# Editing a minibinder against a bacterial AMP-dependent synthetase

Target, a bacterial AMP-dependent synthetase: MAKFEPDTVLNLIEQEKVSAFGTFPPILQTLLDLNEKLKRDISSLRALSGLEPPEVVKKYEELTGGTFWTAFGQTETSGFVTRAPYFERPGSAGTPSIAAEVEIMDEEGNILPSGQTGEIVVRGPMVFKGYWNLPEDNAHTFRFGWHHTGDKGKFDEDGYLFYMGRMPEKELIKPGGENVYPAEVEQTLCEHPLVKEASVIGVPDNKWGEAIKAICVLEVGAALDKVELIEFVASKIARYKKPHHVEYVEALPKLEDGEIDRDKVKAEHG

Starting binder: SKKEAIIKTLEELLKDMDNGIYNRKTDELILESIWMIQAWLIQKGELDGGNFIITDDELKKYSRELIEYLKQ

Folding the sequences together gives this model.
Amino acid sequence: MAKFEPDTVLNLIEQEKVSAFGTFPPILQTLLDLNEKLKRDISSLRALSGLEPPEVVKKYEELTGGTFWTAFGQTETSGFVTRAPYFERPGSAGTPSIAAEVEIMDEEGNILPSGQTGEIVVRGPMVFKGYWNLPEDNAHTFRFGWHHTGDKGKFDEDGYLFYMGRMPEKELIKPGGENVYPAEVEQTLCEHPLVKEASVIGVPDNKWGEAIKAICVLEVGAALDKVELIEFVASKIARYKKPHHVEYVEALPKLEDGEIDRDKVKAEHG
Amino acid sequence: SKKEAIIKTLEELLKDMDNGIYNRKTDELILESIWMIQAWLIQKGELDGGNFIITDDELKKYSRELIEYLKQ
């Protein structure tokens, strides 16, 4: 469907016996709220996946008898590679599907044991090499005999995958149309003696389309002029990669494994 | 093999749907089969990766077609 029209969707589900679709806020809540009035038969919805609040998920399951699933997958993996019922292990992306091998890999191609964070890698017949409509130069994404998702994860001791963010080197900022990788700028920032740690994000900008913003923690008791730090970066790497904005904070948000929580940095400082 | 596992999954789904069986296992079979079908249709150029909504009849039809394809 080209647009989301809730009444039309409810009618389609009832008339055509729609079994499943992916959902995210506010789609499922909107459908369920409208259907309190319309009372269409949506019991054919046996399997939904996506991102929805727990109370909405519970309402869906009560109304239909179906199951709401957490999952991880990409276009490049040709669909789900992990899944589980939403409430089976909260916060997880589920366990590997029957059609996929899923592992956590370090930069050297070693498979990491449970509890360790690394790149999510996938193998299986539904992860087809060289998608017929994709560029032939995807060979890097299949190194070591696995598809490399560009996403970080870890398995818990029971085999549930937890999504741990995007690989830093896969993130891209495009100031003035130039390609800038946050990891390169972050590494350069941390070469400055007074910079303890840094996170680099893209923010909207009228001049550049997107601007480079650095959020830095200085060494205890340090003071550093922002223009000085910007010029330090410009002296080490190409000038178009220098931060346009610098913000100093007392601490950066962290994930459970101690890594910087890049999604939270974007939410708080974007 | 993974191909044999996919075929078995699709065949189990078709059997459950034909017999009107709907439980947690059937919900898993539905989900697995839909993602397999979506991936296949994208690879064929018949789906562009937008929102994928599928009816029971379509799920059965594509499940049979994907089984045929994998047995080649």
């Amino acid at each position: 469907m080209a647009k989301f029209e809730p009444d039309t969707v409810l009618n389609l589900i009832e008339q055509e016996k729609v079994s499943a679709f992916g959902t995210f806020p506010p789609i499922l809540q909107t459908l369920l709220d409208l259907n309190e009035k319309l009372k269409r038969d949506i019991s054919s919805l046996r399997a939904l996946s996506g991102l929805e609040p727990p109370e909405v998920v519970k309402k869906y399951e009560e109304l239909t008898g179906g199951t709401f699933w957490t999952a991880f997958g990409q276009t490049e993996t040709s669909g789900f590679v992990t899944r589980a019922p939403y409430f089976e292990r909260p916060g997880s992306a589920g366990t590997p599907s029957i059609a996929a091998e899923v592992e956590i890999m370090d930069e050297e191609g070693n498979i990491l044991p449970s509890g360790q964070t690394g790149e999510i890698v996938v193998r299986g017949p539904m992860v087809f090499k060289g998608y017929w409509n994709l560029p032939e130069d995807n060979a890097h994404t299949f190194r070591f005999g696995w598809h490399h998702t560009g996403d970080k994860g870890k398995f818990d001791e029971d085999g549930y995958l937890f999504y741990m963010g995007r690989m830093p080197e896969k993130e891209l900022i495009k100031p003035g149309g130039e390609n800038v990788y946050p990891a390169e700028v972050e590494q350069t920032l941390c070469e400055h003696p007074l910079v303890k740690e840094a996170s680099v994000i893209g923010v909207p900008d009228n001049k550049w389309g997107e601007a480079i913003k650095a959020i830095c923690v200085l060494e205890v008791g340090a003071a550093l002029d922002k223009v000085e730090l910007i010029e330090f970066v410009a002296s080490k790497i190409a000038r178009y990669k220098k931060p346009h904005h610098v913000e100093y904070v007392e601490a950066l948000p962290k994930l459970e494994d101690g890594e910087i929580d890049r999604d939270k940095v974007k939410a708080e400082h974007g | 093999s993974k191909k044999e596992a996919i075929i078995k999954t699709l065949e189990e789904l078709l059997k459950d749907m034909d017999n009107g069986i709907y439980n947690r296992k059937t919900d898993e079979l539905i989900l697995e089969s839909i993602w397999m079908i979506q991936a296949w249709l994208i690879q064929k150029g018949e789906l562009d990766g937008g929102n994928f909504i599928i009816t029971d009849d379509e799920l059965k039809k594509y499940s049979r077609e994907l089984i045929e394809y994998l047995k080649q």

All structures and outcomes here are computed predictions, not measurements, and real binding may differ.

## E32V

Q: What does E32V, in binder helix 2, do to the starting design?

A: The predicted effect is negative. Glu32 forms a salt bridge with target Arg83 and touches Ser97 and Ile98. Valine is uncharged and its branched shape suits helices poorly; either might matter, but the mutant cannot be placed reliably. The starting design remains the current lead.

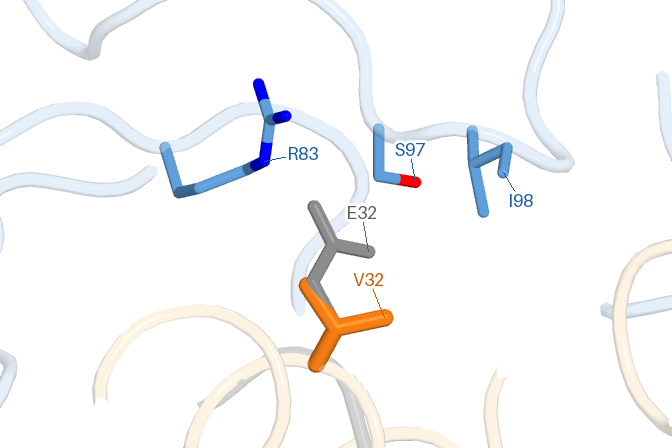
E32V beside target Arg83, Ser97 and Ile98, with the old side chain gray, the new one orange and the target blue. In every panel, a dashed line is a polar contact in that particular model; the description keeps to bonds found in a majority of the models.

## E28M and G45R

Q: How do E28M in helix 2 and G45R in a loop fare?

A: They are predicted to be tolerated, but are not kept. Met28 retains contact with target Trp69 while losing glutamate's salt bridge to Arg83, so that bridge seems dispensable. Position 45 makes no lasting contact before or after.

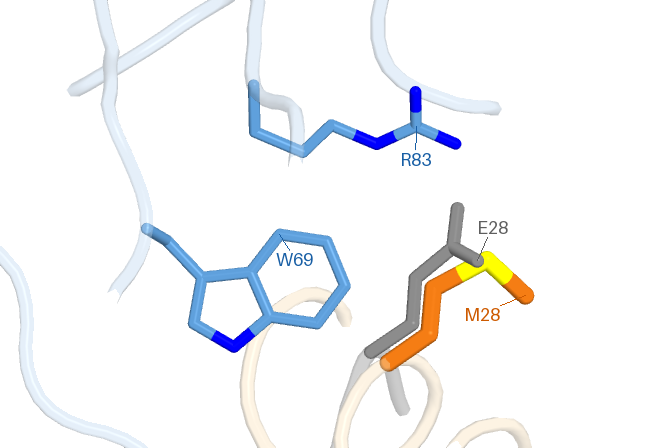
E28M with target Trp69 and Arg83.

## K2G and E32A

Q: What follows from K2G in helix 1 with E32A?

A: The predicted effect is neutral, and neither is adopted. The binder shifts: Gly2 hydrogen-bonds to the backbone of target Pro125, whereas Lys2 bonded to that of Ile98. Ala32 only grazes target Phe80. Losing the salt bridge is therefore unlikely to explain valine's result by itself.

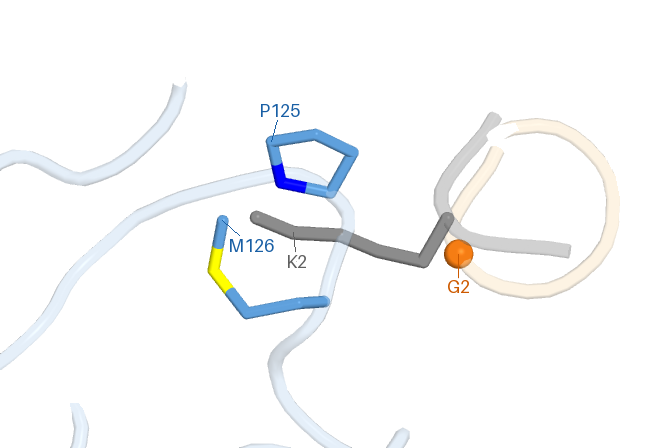
K2G near target Pro125 and Met126, with the old binder laid onto the new pose.

## R24M and E32K

Q: What happens with R24M and E32K, both in helix 2?

A: The pair is predicted to destabilize the complex and is dropped. Arg24 rests against target Pro85, and Glu32 pairs with Arg83. Lysine could repel that arginine, but without a dependable pose or separate edits the cause stays uncertain.

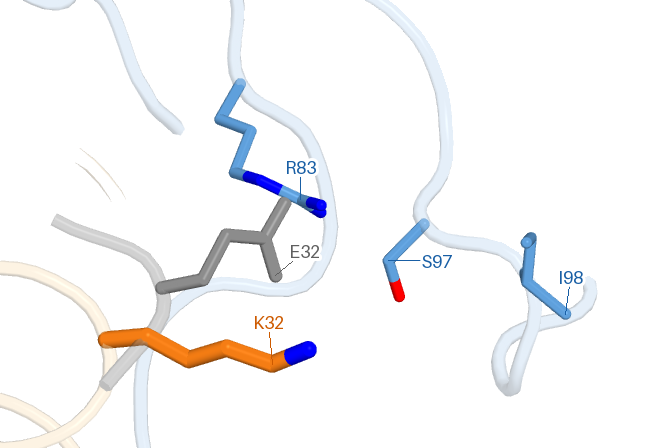
E32K with target Arg83, Ser97 and Ile98.

## D27P and I30L

Q: How does helix 2 respond to D27P and I30L?

A: This mutant is inferior by the score and is discarded. Asp27 forms a salt bridge with target Arg46 and hydrogen-bonds to Thr67, while Ile30 lies against Arg46 and Ala47. No trustworthy pose emerges. Proline cannot make those side-chain bonds and may distort the helix, though Leu30 could contribute.

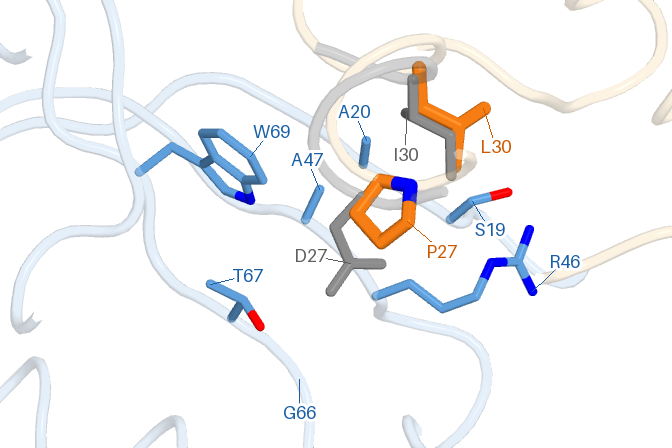
D27P and I30L near target Arg46, Ala47, Thr67 and Trp69.

## D27T and W35L

Q: What about D27T together with W35L?

A: They are predicted to be damaging and are not kept. Threonine removes Asp27's charge, and leucine replaces the broad helix 2 ring that meets target Phe80. The mutant's placement is uncertain, and either edit could be responsible.

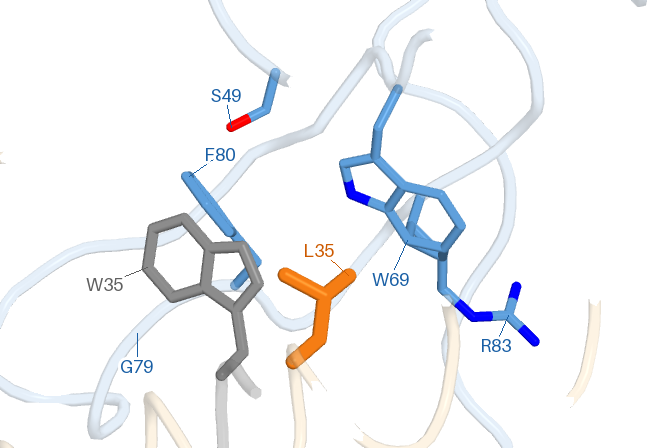
W35L near target Trp69, Phe80 and Arg83.

## K44R

Q: Does K44R, at the end of helix 2, matter?

A: It is predicted to be tolerated, leaving the current lead unchanged. The charge is preserved, and neither side chain consistently reaches the target.

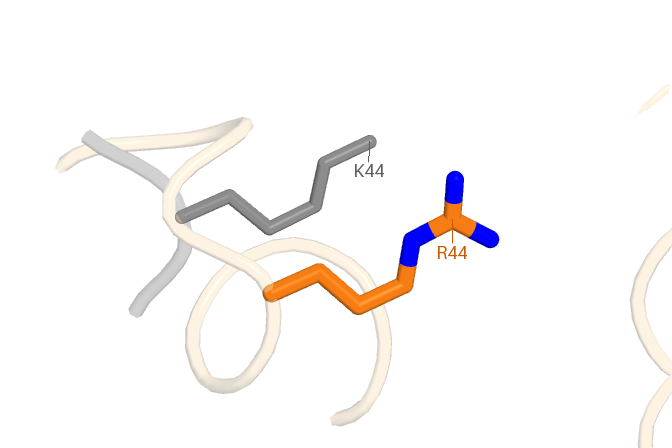
K44R, with no target residue close enough to draw.

## I6V and E32D

Q: What comes of shortening side chains with I6V in helix 1 and E32D?

A: The mutant is level by the score and is not adopted. Position 6 trades target Ala99 for Trp132. Asp32 keeps the Arg83 salt bridge but gives up Ser97 and Ile98. New contacts elsewhere, such as binder Ile53 with target Val9, may compensate.

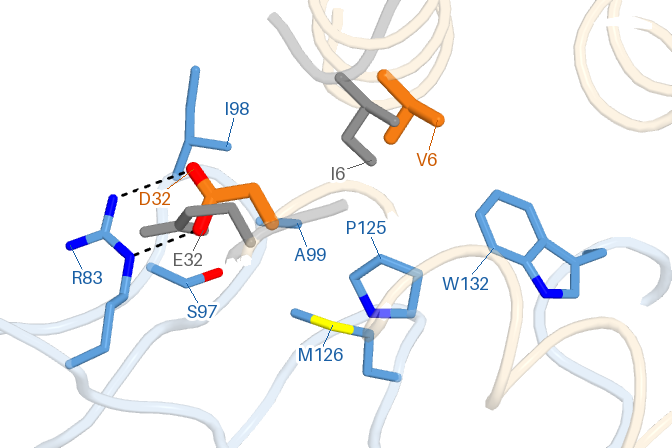
E32D and I6V near target Arg83, Ile98, Ala99 and Trp132.

## W35Y and I53N

Q: How do W35Y and the loop edit I53N perform?

A: Their predicted effect is negative, so both are dropped. Trp35 touches target Phe80, and Ile53 touches Val18. A smaller ring and a polar amide could each weaken nonpolar packing, but the pose is too uncertain to tell.

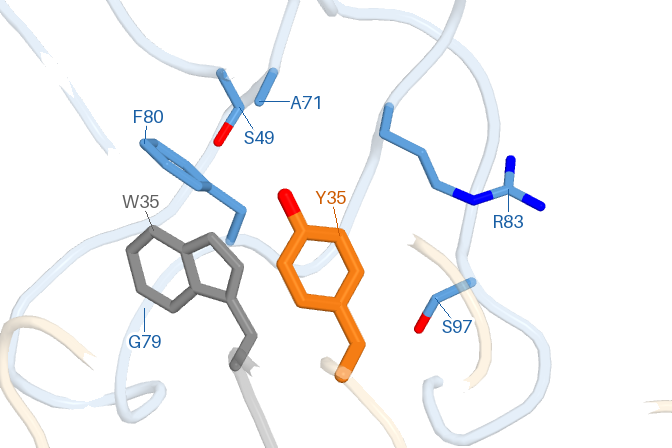
W35Y near target Gly79, Phe80 and Arg83.

## R24L and Q38K

Q: What do R24L and Q38K in helix 2 bring?

A: The pair is predicted to be advantageous and becomes the current lead. Leu24 leaves target Pro85 for Thr67 and Trp69, whose ring suits a nonpolar partner. Lys38 merely brushes target Ser78, where glutamine had no regular contact. Leucine's packing is the likelier explanation, although neither edit is tested alone.

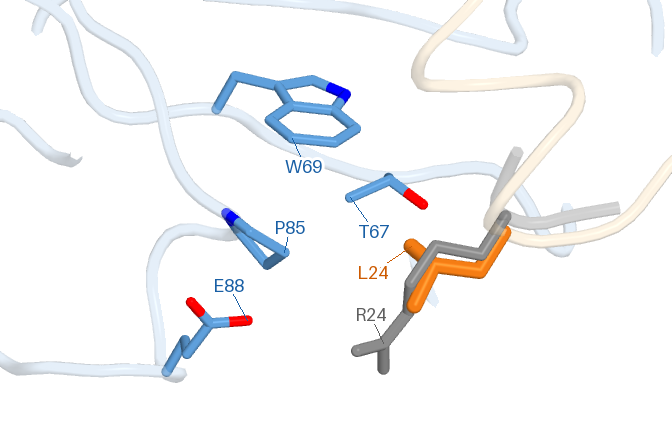
R24L with target Thr67, Trp69 and Pro85.

## I34Y

Q: What does I34Y, also in helix 2, change?

A: It is predicted to stabilize the complex greatly and joins the current lead. Ile34 only skims target Ala20. Tyrosine lies against Ala20 and Phe21 and hydrogen-bonds to the Gly22 backbone, so its reach and polar tip appear to suit this strand. The binder's loop also gains contacts there, Ile53 with Phe21 and Ile54 with Ala20.

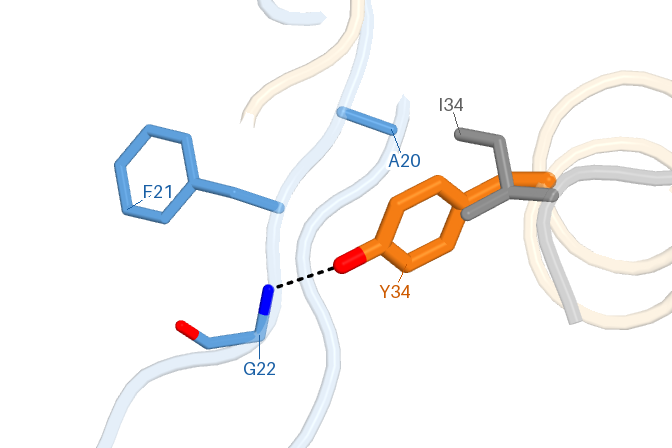
I34Y with target Ala20, Phe21 and Gly22.

## E32H and K38M

Q: How do E32H and K38M compare with the current lead?

A: They are inferior by the score and are rejected. His32 meets target Phe80 and Met126, giving up glutamate's salt bridge to Arg83 and hydrogen bond to Ile98. The binder shifts, and its Lys2 loses its backbone bonds to the target. Position 38 has no persistent contact either way, which points toward histidine without proving it.

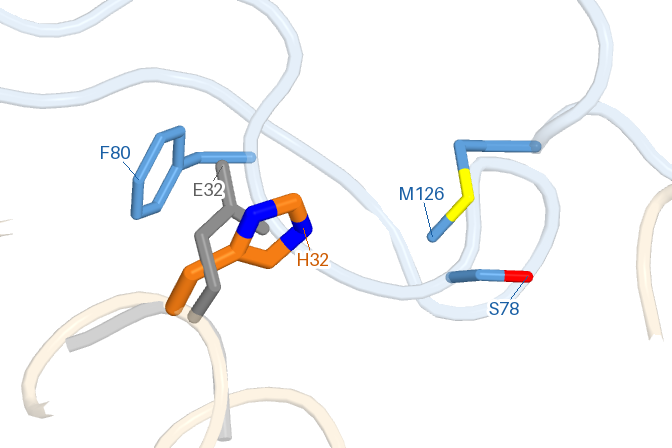
E32H near target Ser78, Phe80 and Met126, with the old binder laid onto the new pose.

## T9V and D27L

Q: What results from T9V in helix 1 with D27L?

A: The predicted effect is strongly negative, and neither is kept. Thr9 has only marginal contact with target Ile98, whereas Asp27 bonds to Arg46 and Thr67. No reliable pose is found. A nonpolar leucine in that polar site is the more plausible cause.

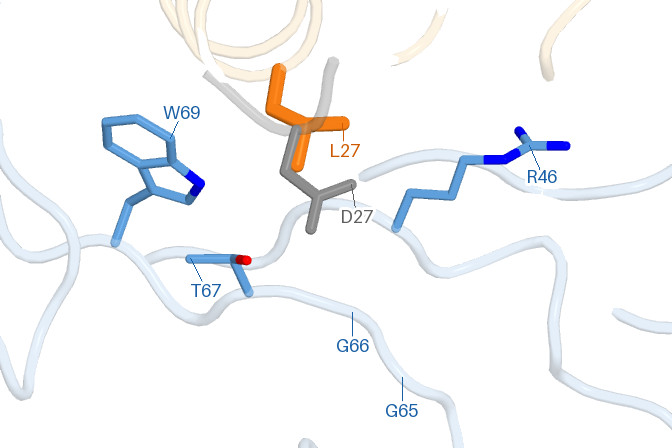
D27L near target Arg46, Thr67 and Trp69.

## Y34M and Q43F

Q: What do Y34M and Q43F do along helix 2?

A: They are predicted to destabilize the complex, so the current lead stands. Met34 still touches target Ala20 and Phe21 but loses the Gly22 hydrogen bond. Phe43 trades glutamine's bond to the target's Pro125 backbone for contact with Gly130 and Trp132. The added packing apparently does not repay the lost polar contacts.

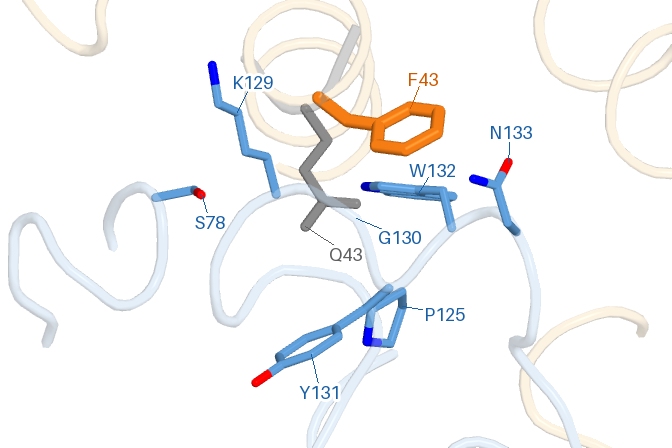
Q43F near target Pro125, Gly130 and Trp132.

## D27S

Q: How does D27S fare on its own?

A: It is predicted to be tolerated, though it is not carried forward. Serine gives up the salt bridge and the bond to target Thr67, but hydrogen-bonds to Trp69 and the Arg46 backbone. Binder Asp56 now pairs with Arg46. Position 27 thus seems not to need a charge; since threonine is also polar, its earlier result may reflect its branching or the accompanying W35L.

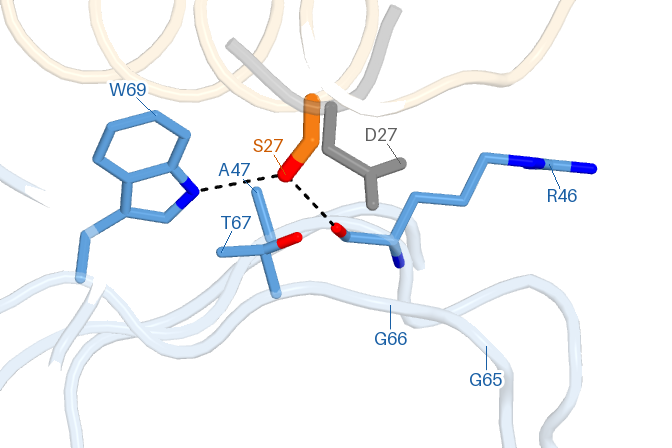
D27S with target Arg46, Thr67 and Trp69.

## I6M and I30D

Q: What is the effect of I6M with I30D?

A: The mutant is far inferior by the score and is discarded. Met6 extends its contacts from target Ala99 to Ile98, Pro125 and Met126, but Asp30 loses isoleucine's hold on Arg46 and Ala47. The binder shifts, and its Tyr22 and Leu24 lose their target partners. Charge at a nonpolar position may be responsible, or methionine may pull the binder askew.

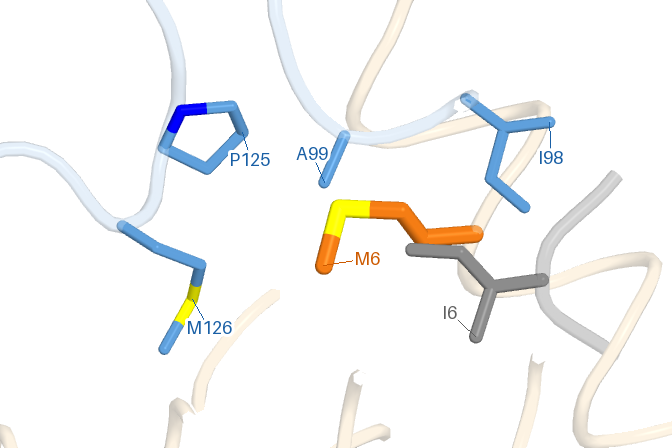
I6M with target Ile98, Ala99, Pro125 and Met126.

## I53K and D57K

Q: What follows from I53K in the loop and D57K in helix 3?

A: The predicted effect is positive, and both enter the current lead. Lys53 keeps contact with target Phe21 and exchanges Val18 for Val9, probably using its long hydrocarbon stem. Position 57 stays clear of the target. Added positive charge could complement this acidic target, but the contacts do not explain the gain or show which edit provides it.

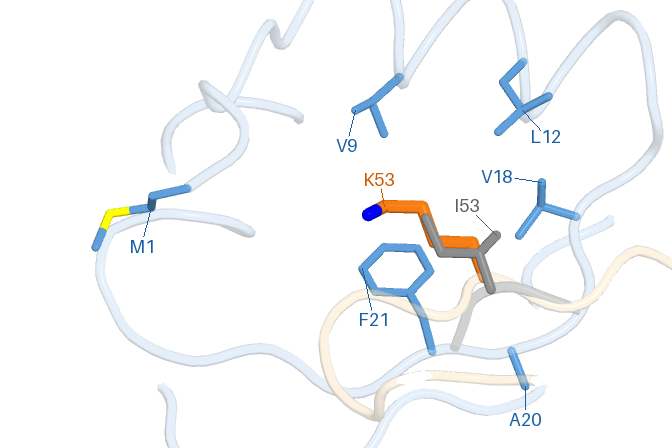
I53K near target Val9, Val18 and Phe21.

## The final design

The best design carries R24L, I34Y, Q38K, I53K and D57K. It is far superior to the start by the score, with a confidently predicted interface.

Final binder: SKKEAIIKTLEELLKDMDNGIYNLKTDELILESYWMIKAWLIQKGELDGGNFKITDKELKKYSRELIEYLKQ

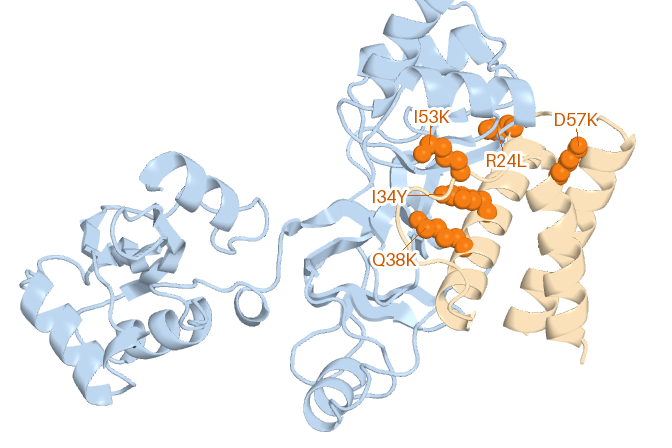
The whole final complex, with the target pale blue, the binder pale orange and side chains that differ from the start as orange spheres.

## What this target wants

The predictions favor an interface carried by binder helix 2. The clearest preference is tyrosine at 34, against target Ala20 and Phe21, although its Gly22 hydrogen bond is not seen in the final model. The favored design also has nonpolar Leu24 and Leu31 against target Trp69, Ile30 against Arg46 and Ala47, and Trp35 against Phe80, though none of these is tested alone.

Among polar positions, the predictions favor aspartate or serine at binder position 27, and glutamate at 32 facing target Arg83, with aspartate or alanine tolerated alongside other edits. Glu28's charge appears optional. Binder Lys2 and Gln43 supply hydrogen bonds to the target backbone. Binder Ile54 and Asp56 pair backbone to backbone with the target around Lys17 to Ala20, while a long side chain at 53 reaches Val9 and Phe21.

The predictions argue against valine at 32. Less directly, because other edits accompany them, they disfavor lysine or histidine at 32, proline, threonine or leucine at 27, leucine or aspartate at 30, smaller side chains at 35, asparagine at 53, and losing the hydrogen-bonding groups at 34 and 43.